Mutations in a minibinder against HypA/HybF

The target is the hydrogenase nickel incorporation protein HypA/HybF from Bacteroidota.

Target sequence: MIVKCKNCLPKEGIDIPDFAIAEKSKLMALTVQSPLHSTKYIIDNFKLSHRDAKYIVTHINKIYGQCNRCKFDHLDEEYMSCPECGALNFNWKTDNGGEI

Starting binder sequence: SRKKYERKIKKVKKELEKELRKAYEKNGGNAKALLKALKKALRKGHRKLDSPYVQPLPEKEVDRFFKSEAKKGPLTLSHFLSIFRHIFYWLFLP

In silico complex, binder last:
């Protein structure tokens, strides 16, 4: 699918894989550890360019519903631009569904 | 322009790889010495590639990534250069 960030290069956006739920959760966990680890994982396992992998990693949200760039916390779609700052968000849920 | 910057990236990458090959020849698989050489090369790249596309040099993350890769086994020259390329592209490729 094509995703586009208004503030990023390339301006036309990038084509991203259809990530499974388990892959989304793994990418979120790796990105918390290090963006370099998460980027390497995408390159190695999805055969993406370094640029496209970095584009993905820099837009992964830390917390479902919370913008990755600002304080807005009412994101309700999986792939959306923040209505406050315009940043692209990969607004993914974790596999473990949050805390017990 | 982006094309001019991308040509400069390739040139700088080749120069730094040559320096890192020499550092590997001098130090072998000594992880401490190779990490020092890697950070020196990345600082040099950061000075040479002064543009709005350049990311800040996150030395703490470089340390963590290098140490994680070094745990996978003895550092060959090929593996050491792959670590450099991954970090170099992350920092400098727009």
């Amino acid at each position: 699918m094509i995703v586009k960030c208004k503030n990023c290069l390339p301006k036309e956006g990038i084509d991203i894989p259809d990530f499974a739920i388990a892959e989304k959760s793994k990418l979120m966990a790796l990105t918390v550890q290090s963006p370099l680890h998460s980027t390497k994982y995408i390159i190695d396992n999805f055969k993406l360019s370094h640029r496209d992998a970095k584009y993905i990693v820099t837009h992964i949200n830390k917390i479902y519903g919370q913008c990755n760039r600002c304080k807005f916390d009412h994101l309700d779609e999986e792939y959306m631009s923040c209505p406050e700052c315009g940043a692209l968000n990969f607004n993914w849920k974790t596999d473990n569904g949050g805390e017990i | 322009s982006r094309k001019k910057y991308e040509r400069k990236i390739k040139k700088v990458k080749k120069e730094l790889e040559k320096e890192l090959r020499k550092a590997y020849e001098k130090n072998g698989g000594n992880a401490k010495a190779l990490l020092k050489a890697l950070k020196k090369a990345l600082r040099k790249g950061h000075r040479k590639l002064d543009s709005p596309y350049v990311q800040p040099l996150p030395e703490k993350e470089v340390d963590r990534f290098f140490k994680s890769e070094a745990k996978k086994g003895p550092l060959t020259l090929s593996h050491f250069l792959s670590i450099f390329r991954h970090i170099f592209y992350w920092l400098f490729l727009p």

All structures here are computed, and every outcome is a prediction from the modelled interface rather than a measurement.

1. Phe65, in the binder's third helix, rests against target Leu36, His37 and Lys40. What happens on mutating phenylalanine 65 to serine? Result: Predicted affinity is far lower, so the start remains the working design. The model cannot place the binder with confidence, probably because a small, polar serine leaves bare the surface the ring covered.

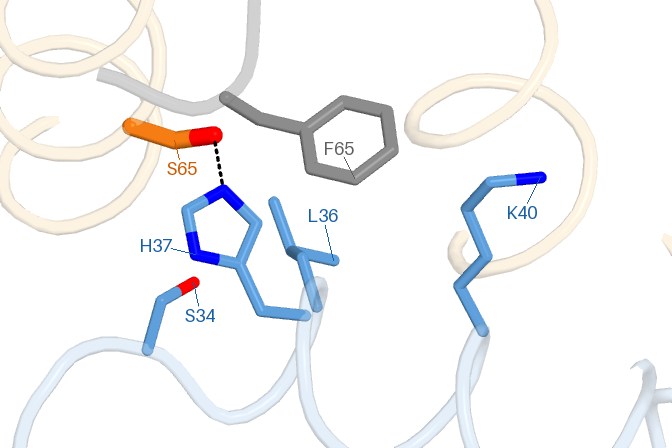
Phenylalanine 65 to serine beside target Leu36, His37 and Lys40, with the old side chain gray, the new one orange and target residues blue. These views use one predicted model apiece and draw its polar contacts as dashes; the description keeps to bonds found in a majority of the models.

2. What if the mutation at that same patch is phenylalanine 65 to leucine? Result: This design scores below the working design and has no reliable binding position. Leucine is hydrophobic too, which suggests that the ring's size or flat shape also matters.

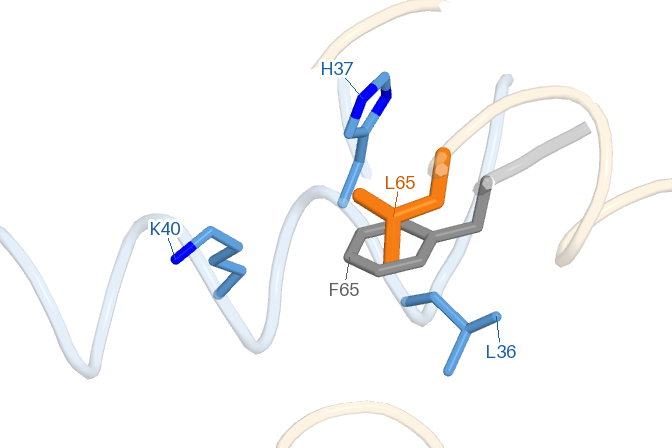
Phenylalanine 65 to leucine, with target Leu36, His37 and Lys40.

3. Trp90, in the binder's fourth helix, contacts target Pro35, Leu36, Thr39, His50 and Lys54 and hydrogen-bonds to Thr39, while binder Leu93, in the following loop, grazes Lys54. How do tryptophan 90 to phenylalanine and leucine 93 to glycine fare together? Result: The calculation favors the pair, and both enter the working design. Phe90 trades target Thr39 and His50 for Thr58 and keeps a hydrogen bond from its own backbone to Lys54. The Gly93 backbone now bonds to that lysine too, and binder Leu57 reaches target Leu36. Smaller side chains may let the binder settle more closely, but neither mutation can be credited alone.

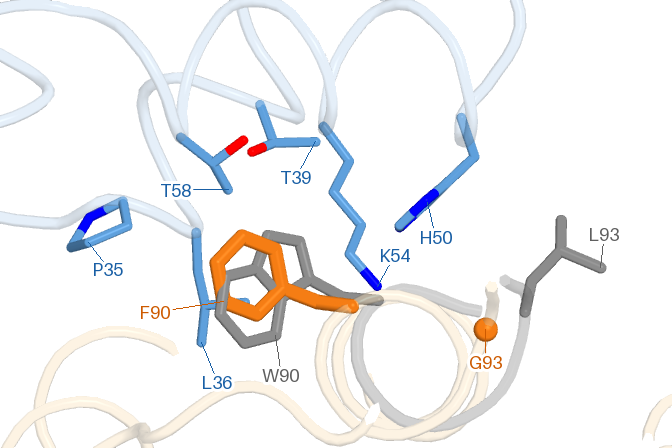
Tryptophan 90 to phenylalanine and leucine 93 to glycine, with target Pro35, Leu36, Thr39, His50, Lys54 and Thr58.

4. His86, in the binder's fourth helix, lies among target Leu36, Thr39, Lys40 and His50 and hydrogen-bonds to the Leu36 backbone. What does histidine 86 to arginine do? Result: By the model, the design is much less likely to bind, and no dependable complex emerges. A long, positive side chain may be both crowded here and repelled by target Lys40.

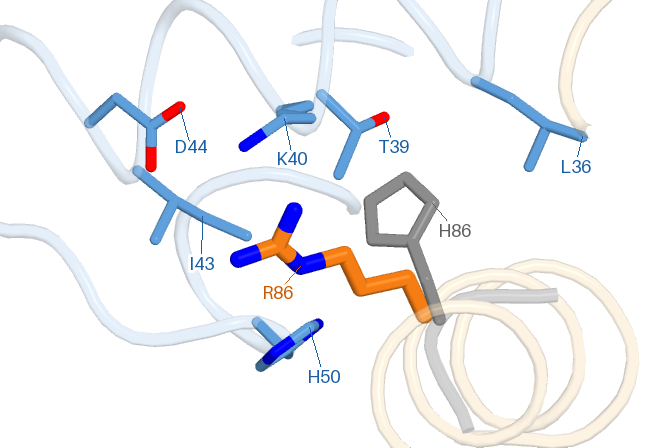
Histidine 86 to arginine, with target Leu36, Thr39, Lys40 and His50.

5. Glu61, in the binder's third helix, only brushes the target from Gln33 to Leu36. What follows from glutamate 61 to aspartate? Result: Predicted affinity is higher, and the mutation is kept. Asp61 sits against target Ser34 and Pro35, and binder Leu57 also gains Pro35. The charge is unchanged, so a better local fit is the likely cause.

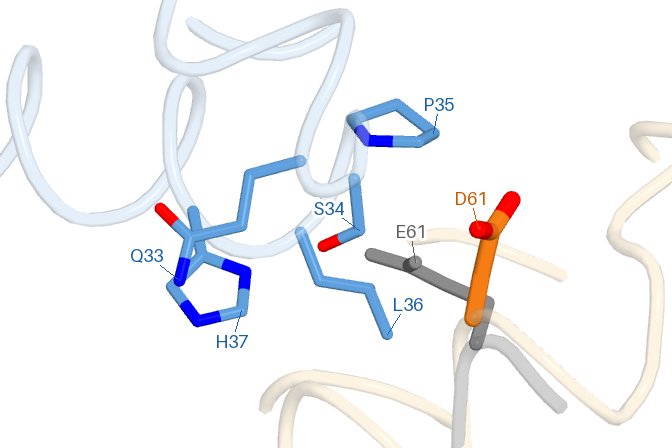
Glutamate 61 to aspartate, with target Gln33 through His37.

6. Leu57, in a binder loop, now leans on target Pro35 and Leu36. How does leucine 57 to valine compare? Result: The mutation is expected to reduce affinity. Val57 makes no lasting contact and binder Asp61 loses target Pro35, although binder Phe90 gains target Thr39. Valine is probably too short to reach this hydrophobic patch.

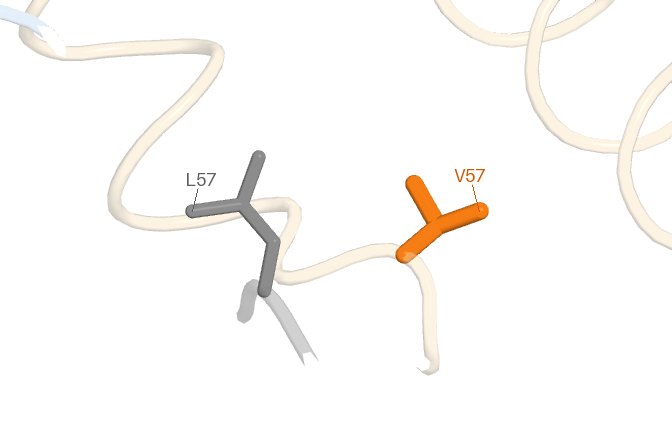
Leucine 57 to valine, with the old binder overlaid on the new pose and no target residue near enough to draw.

7. Binder Phe65 still covers target Leu36, His37 and Lys40. What does phenylalanine 65 to leucine do in the present working design? Result: It is strongly disfavored by the calculation, and the binder's placement is again uncertain. The mutations kept elsewhere apparently cannot make up for the missing ring.

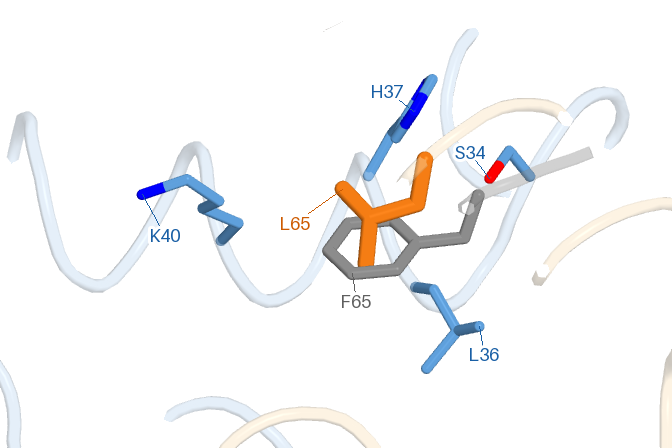
Phenylalanine 65 to leucine, with target Ser34, Leu36, His37 and Lys40.

8. Binder Asp61 touches target Ser34 and Pro35. What is the effect of aspartate 61 to tyrosine? Result: Predicted affinity is about the same, and aspartate stays. Tyr61 keeps both contacts, adds target Gln33 and bonds through its backbone to Ser34. The position seems to require neither negative charge nor small size, and the contacts do not explain why the additions bring no gain.

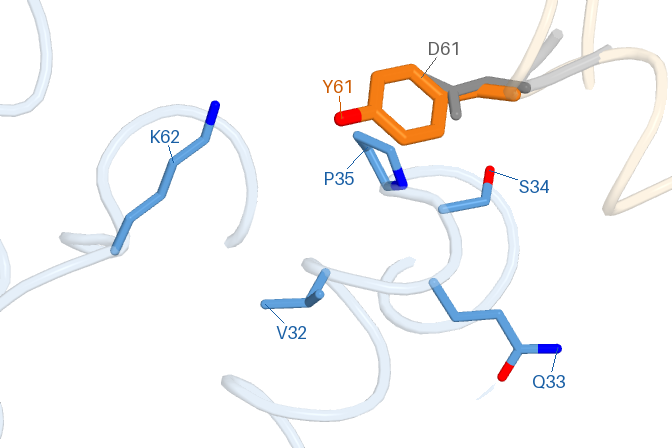
Aspartate 61 to tyrosine, with target Val32, Gln33, Ser34 and Pro35.

9. Binder Phe90 nestles among target Pro35, Leu36, Lys54 and Thr58. What comes of phenylalanine 90 to lysine? Result: The design scores far below the working design, with no trustworthy bound arrangement. Lysine probably sacrifices the ring's hydrophobic packing while bringing a positive charge near target Lys54.

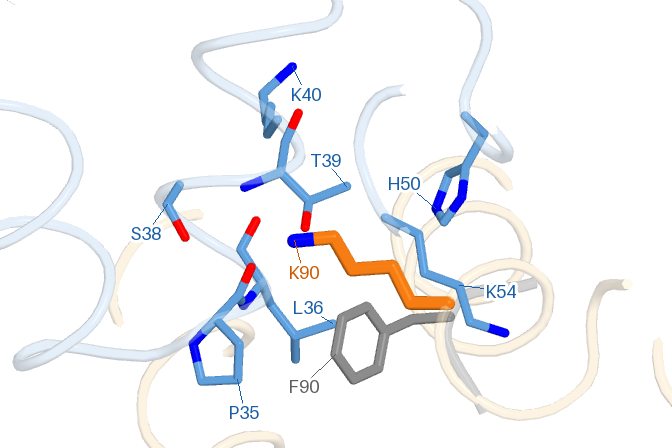
Phenylalanine 90 to lysine, overlaid on the earlier pose, with target Pro35, Leu36, Thr39, His50 and Lys54.

10. In that same hollow, how does phenylalanine 90 to glutamine fare? Result: Predicted affinity is lower. Gln90 hydrogen-bonds to target Thr39 and His50 but gives up packing against Pro35, Lys54 and Thr58. Binder Gln55 and Leu57 lose their contacts, while binder Asp61 gains hydrogen bonds. The new polar interactions apparently do not repay the lost nonpolar contact.

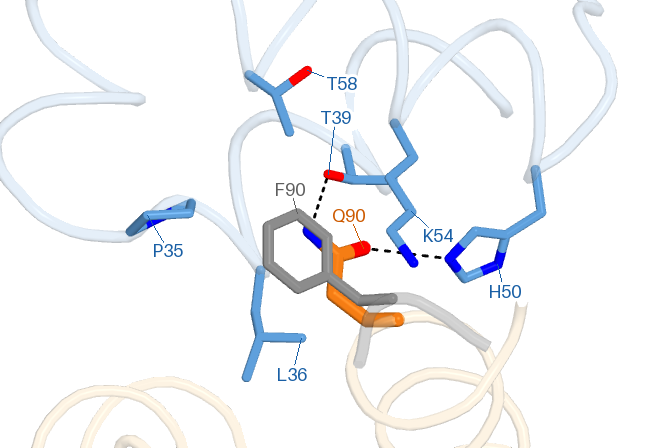
Phenylalanine 90 to glutamine, with target Pro35, Leu36, Thr39, His50, Lys54 and Thr58.

11. Binder His86 hydrogen-bonds to target Leu36 and His50 and also touches Thr39 and Lys40. What happens with histidine 86 to valine? Result: The design scores about level with the working design, which keeps histidine. Val86 touches only target Thr39, while the backbone of binder Tyr53 gains a bond to target Lys54. Histidine's hydrogen bonds may add little net benefit, since forming them means giving up bonds to water.

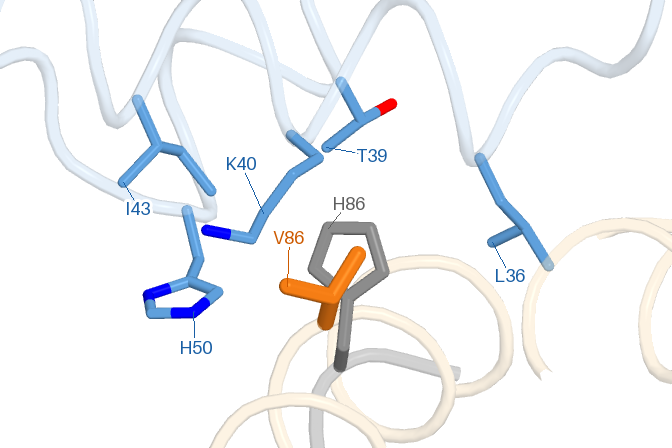
Histidine 86 to valine, with target Leu36, Thr39, Lys40 and His50.

12. In the binder's fourth helix, Ile87 touches target Leu36, and Phe90 meets target Pro35, Leu36, Lys54 and Thr58. What do isoleucine 87 to threonine and phenylalanine 90 to tryptophan do together? Result: The pair is disfavored by the calculation. Thr87 still touches target Leu36, and Trp90 adds target His50 and a hydrogen bond to Thr39, but binder Gln55 loses target Lys54. A polar threonine beside leucine, the bulkier ring, or both could be responsible.

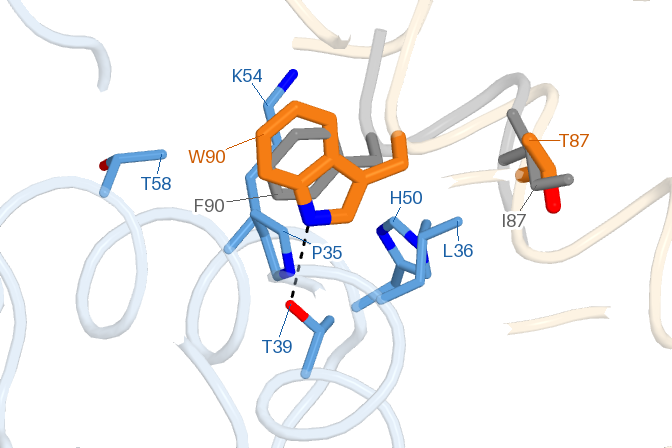
Isoleucine 87 to threonine and phenylalanine 90 to tryptophan, with target Pro35, Leu36, Thr39, His50 and Lys54.

13. Binder His86 spans target Leu36, Thr39, Lys40 and His50. How does histidine 86 to leucine compare? Result: Expected affinity is essentially unchanged, and histidine stays. Leu86 lies against target Leu36 and Lys40 without hydrogen bonds. As with valine, a modest, uncharged side chain seems sufficient.

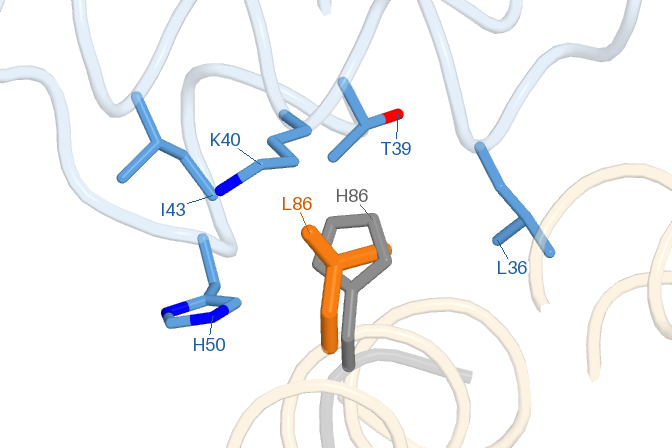
Histidine 86 to leucine, with target Leu36, Thr39, Lys40 and His50.

14. Phe92, in the binder's fourth helix, has no consistent contact with the target. What does phenylalanine 92 to aspartate do? Result: It is expected to reduce affinity sharply. The Asp92 backbone bonds to target Lys54, but binder Tyr53, Gln55 and Leu57 lose target Leu9, Lys54 and Pro35, respectively. The ring may support the binder's own fold and so hold that loop in position.

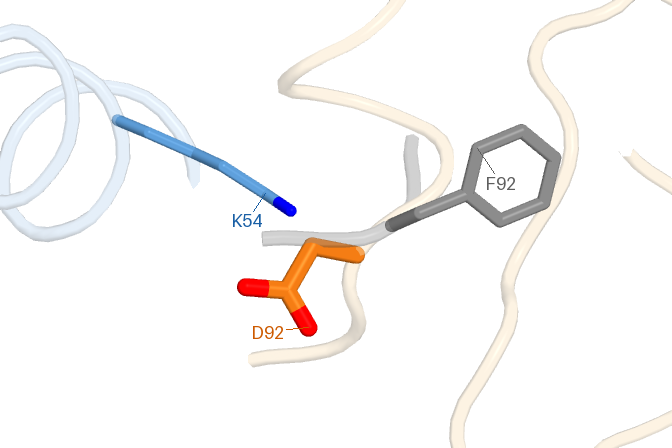
Phenylalanine 92 to aspartate, with target Lys54.

15. Binder Gly93 hydrogen-bonds through its backbone to target Lys54. What follows from glycine 93 to serine? Result: The design scores above the working design and replaces it. Ser93 makes the same bond, so the contacts do not explain the gain. Serine is less flexible than glycine and might steady the end of the chain.

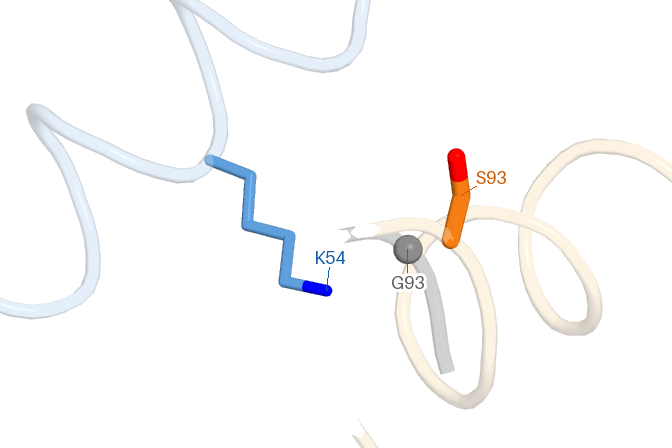
Glycine 93 to serine, with target Lys54.

16. Ser68, in the binder's third helix, touches and hydrogen-bonds to target His37. What is the effect of serine 68 to leucine? Result: The model makes this design less likely to bind. Leu68 keeps the contact but cannot form the bond. Binder Leu57 loses its contacts and binder Arg64 its bond to the target Gln33 backbone, although binder Asp61 gains hydrogen bonds. The missing hydroxyl and a shift caused by the extra bulk may both contribute.

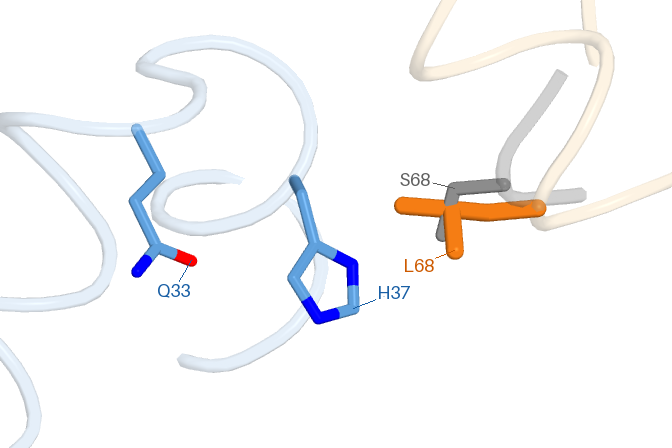
Serine 68 to leucine, with target Gln33 and His37.

17. Binder His86 engages target Leu36, Thr39, Lys40 and His50, while the binder's terminal Pro94 skims target Leu9 and Arg51. How do histidine 86 to phenylalanine and proline 94 to aspartate fare together? Result: Predicted affinity is lower. Phe86 keeps histidine's neighbors without its hydrogen bonds, and Asp94 only grazes target Lys54. Binder Arg2 and Glu69 lose target Leu9 and Lys40, respectively. The larger ring or the new charge may disturb the fit, but their effects cannot be separated.

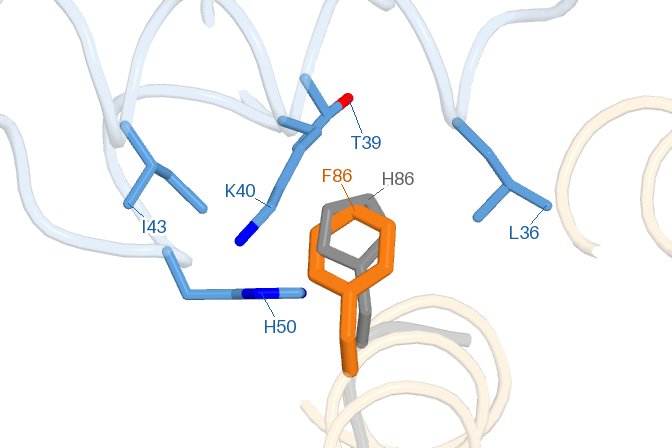
Histidine 86 to phenylalanine, with target Leu36, Thr39, Lys40 and His50.

18. Binder Pro94 makes only glancing contact with target Leu9 and Arg51. What happens with proline 94 to alanine? Result: The calculation has no clear preference, and proline stays. Ala94 just brushes target Arg51, suggesting that the proline ring contributes little.

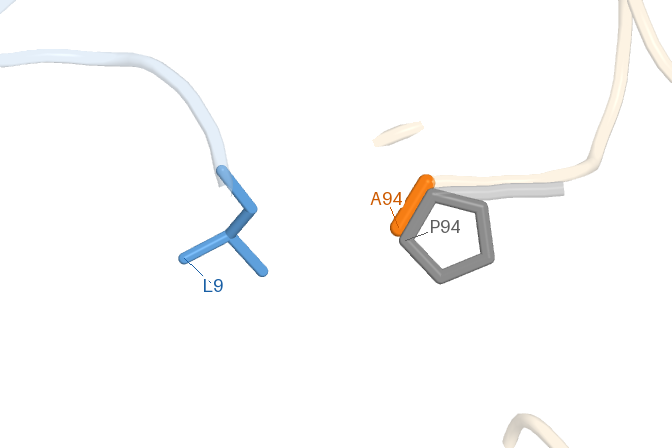
Proline 94 to alanine, with target Leu9.

19. In the binder's third helix, Phe65 covers target Leu36, His37 and Lys40, and Lys72 sits near the like charge of target Lys40. What comes of phenylalanine 65 to glutamine with lysine 72 to tryptophan? Result: Predicted affinity is far lower, and the model finds no convincing way to seat the binder. Loss of Phe65 is the likelier cause, given the other mutations there, but the effect of Trp72 alone is unknown.

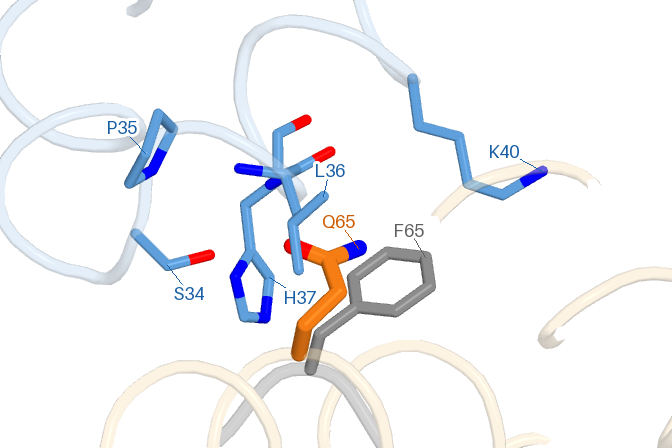
Phenylalanine 65 to glutamine, overlaid on the earlier pose, with target Leu36, His37 and Lys40.

The best overall is design 15, whose predicted affinity is far higher than the start's and whose interface is modelled with confidence. It carries glutamate 61 to aspartate, tryptophan 90 to phenylalanine and leucine 93 to serine.

Final binder sequence: SRKKYERKIKKVKKELEKELRKAYEKNGGNAKALLKALKKALRKGHRKLDSPYVQPLPEKDVDRFFKSEAKKGPLTLSHFLSIFRHIFYFLFSP

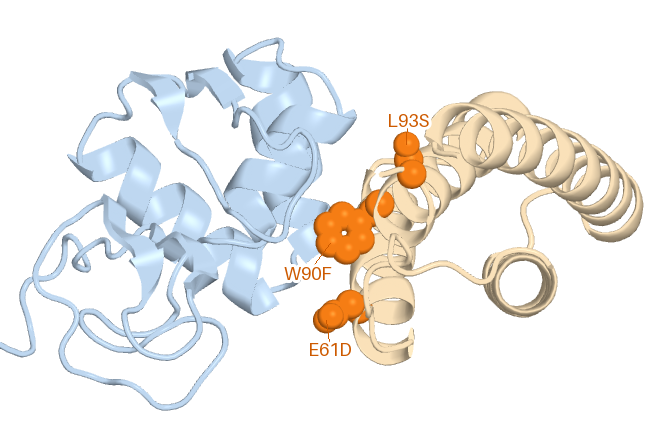
The whole final complex, with the target pale blue, the binder pale orange and side chains that differ from the start as orange spheres.

The predictions favor a binder that surrounds target Pro35 and Leu36 with hydrophobic side chains. On the binder, that means phenylalanine at 65 and 90 and the reach of leucine at 57, with isoleucine at 87 alongside. They also favor keeping binder Phe92, probably for internal support, and a small hydrogen-bonding serine at 68 opposite target His37. At binder position 93, whose backbone bonds to target Lys54, serine scores above glycine.

Other binder positions allow more choice in the model: aspartate or tyrosine at 61, histidine, valine or leucine at 86, and proline or alanine at 94. The calculation disfavors arginine at 86 and lysine at 90, both near target lysines, as well as aspartate at 92, leucine at 68, shortening Leu57, and replacing the ring at 65 or 90 with a nonaromatic side chain, even one that adds hydrogen bonds.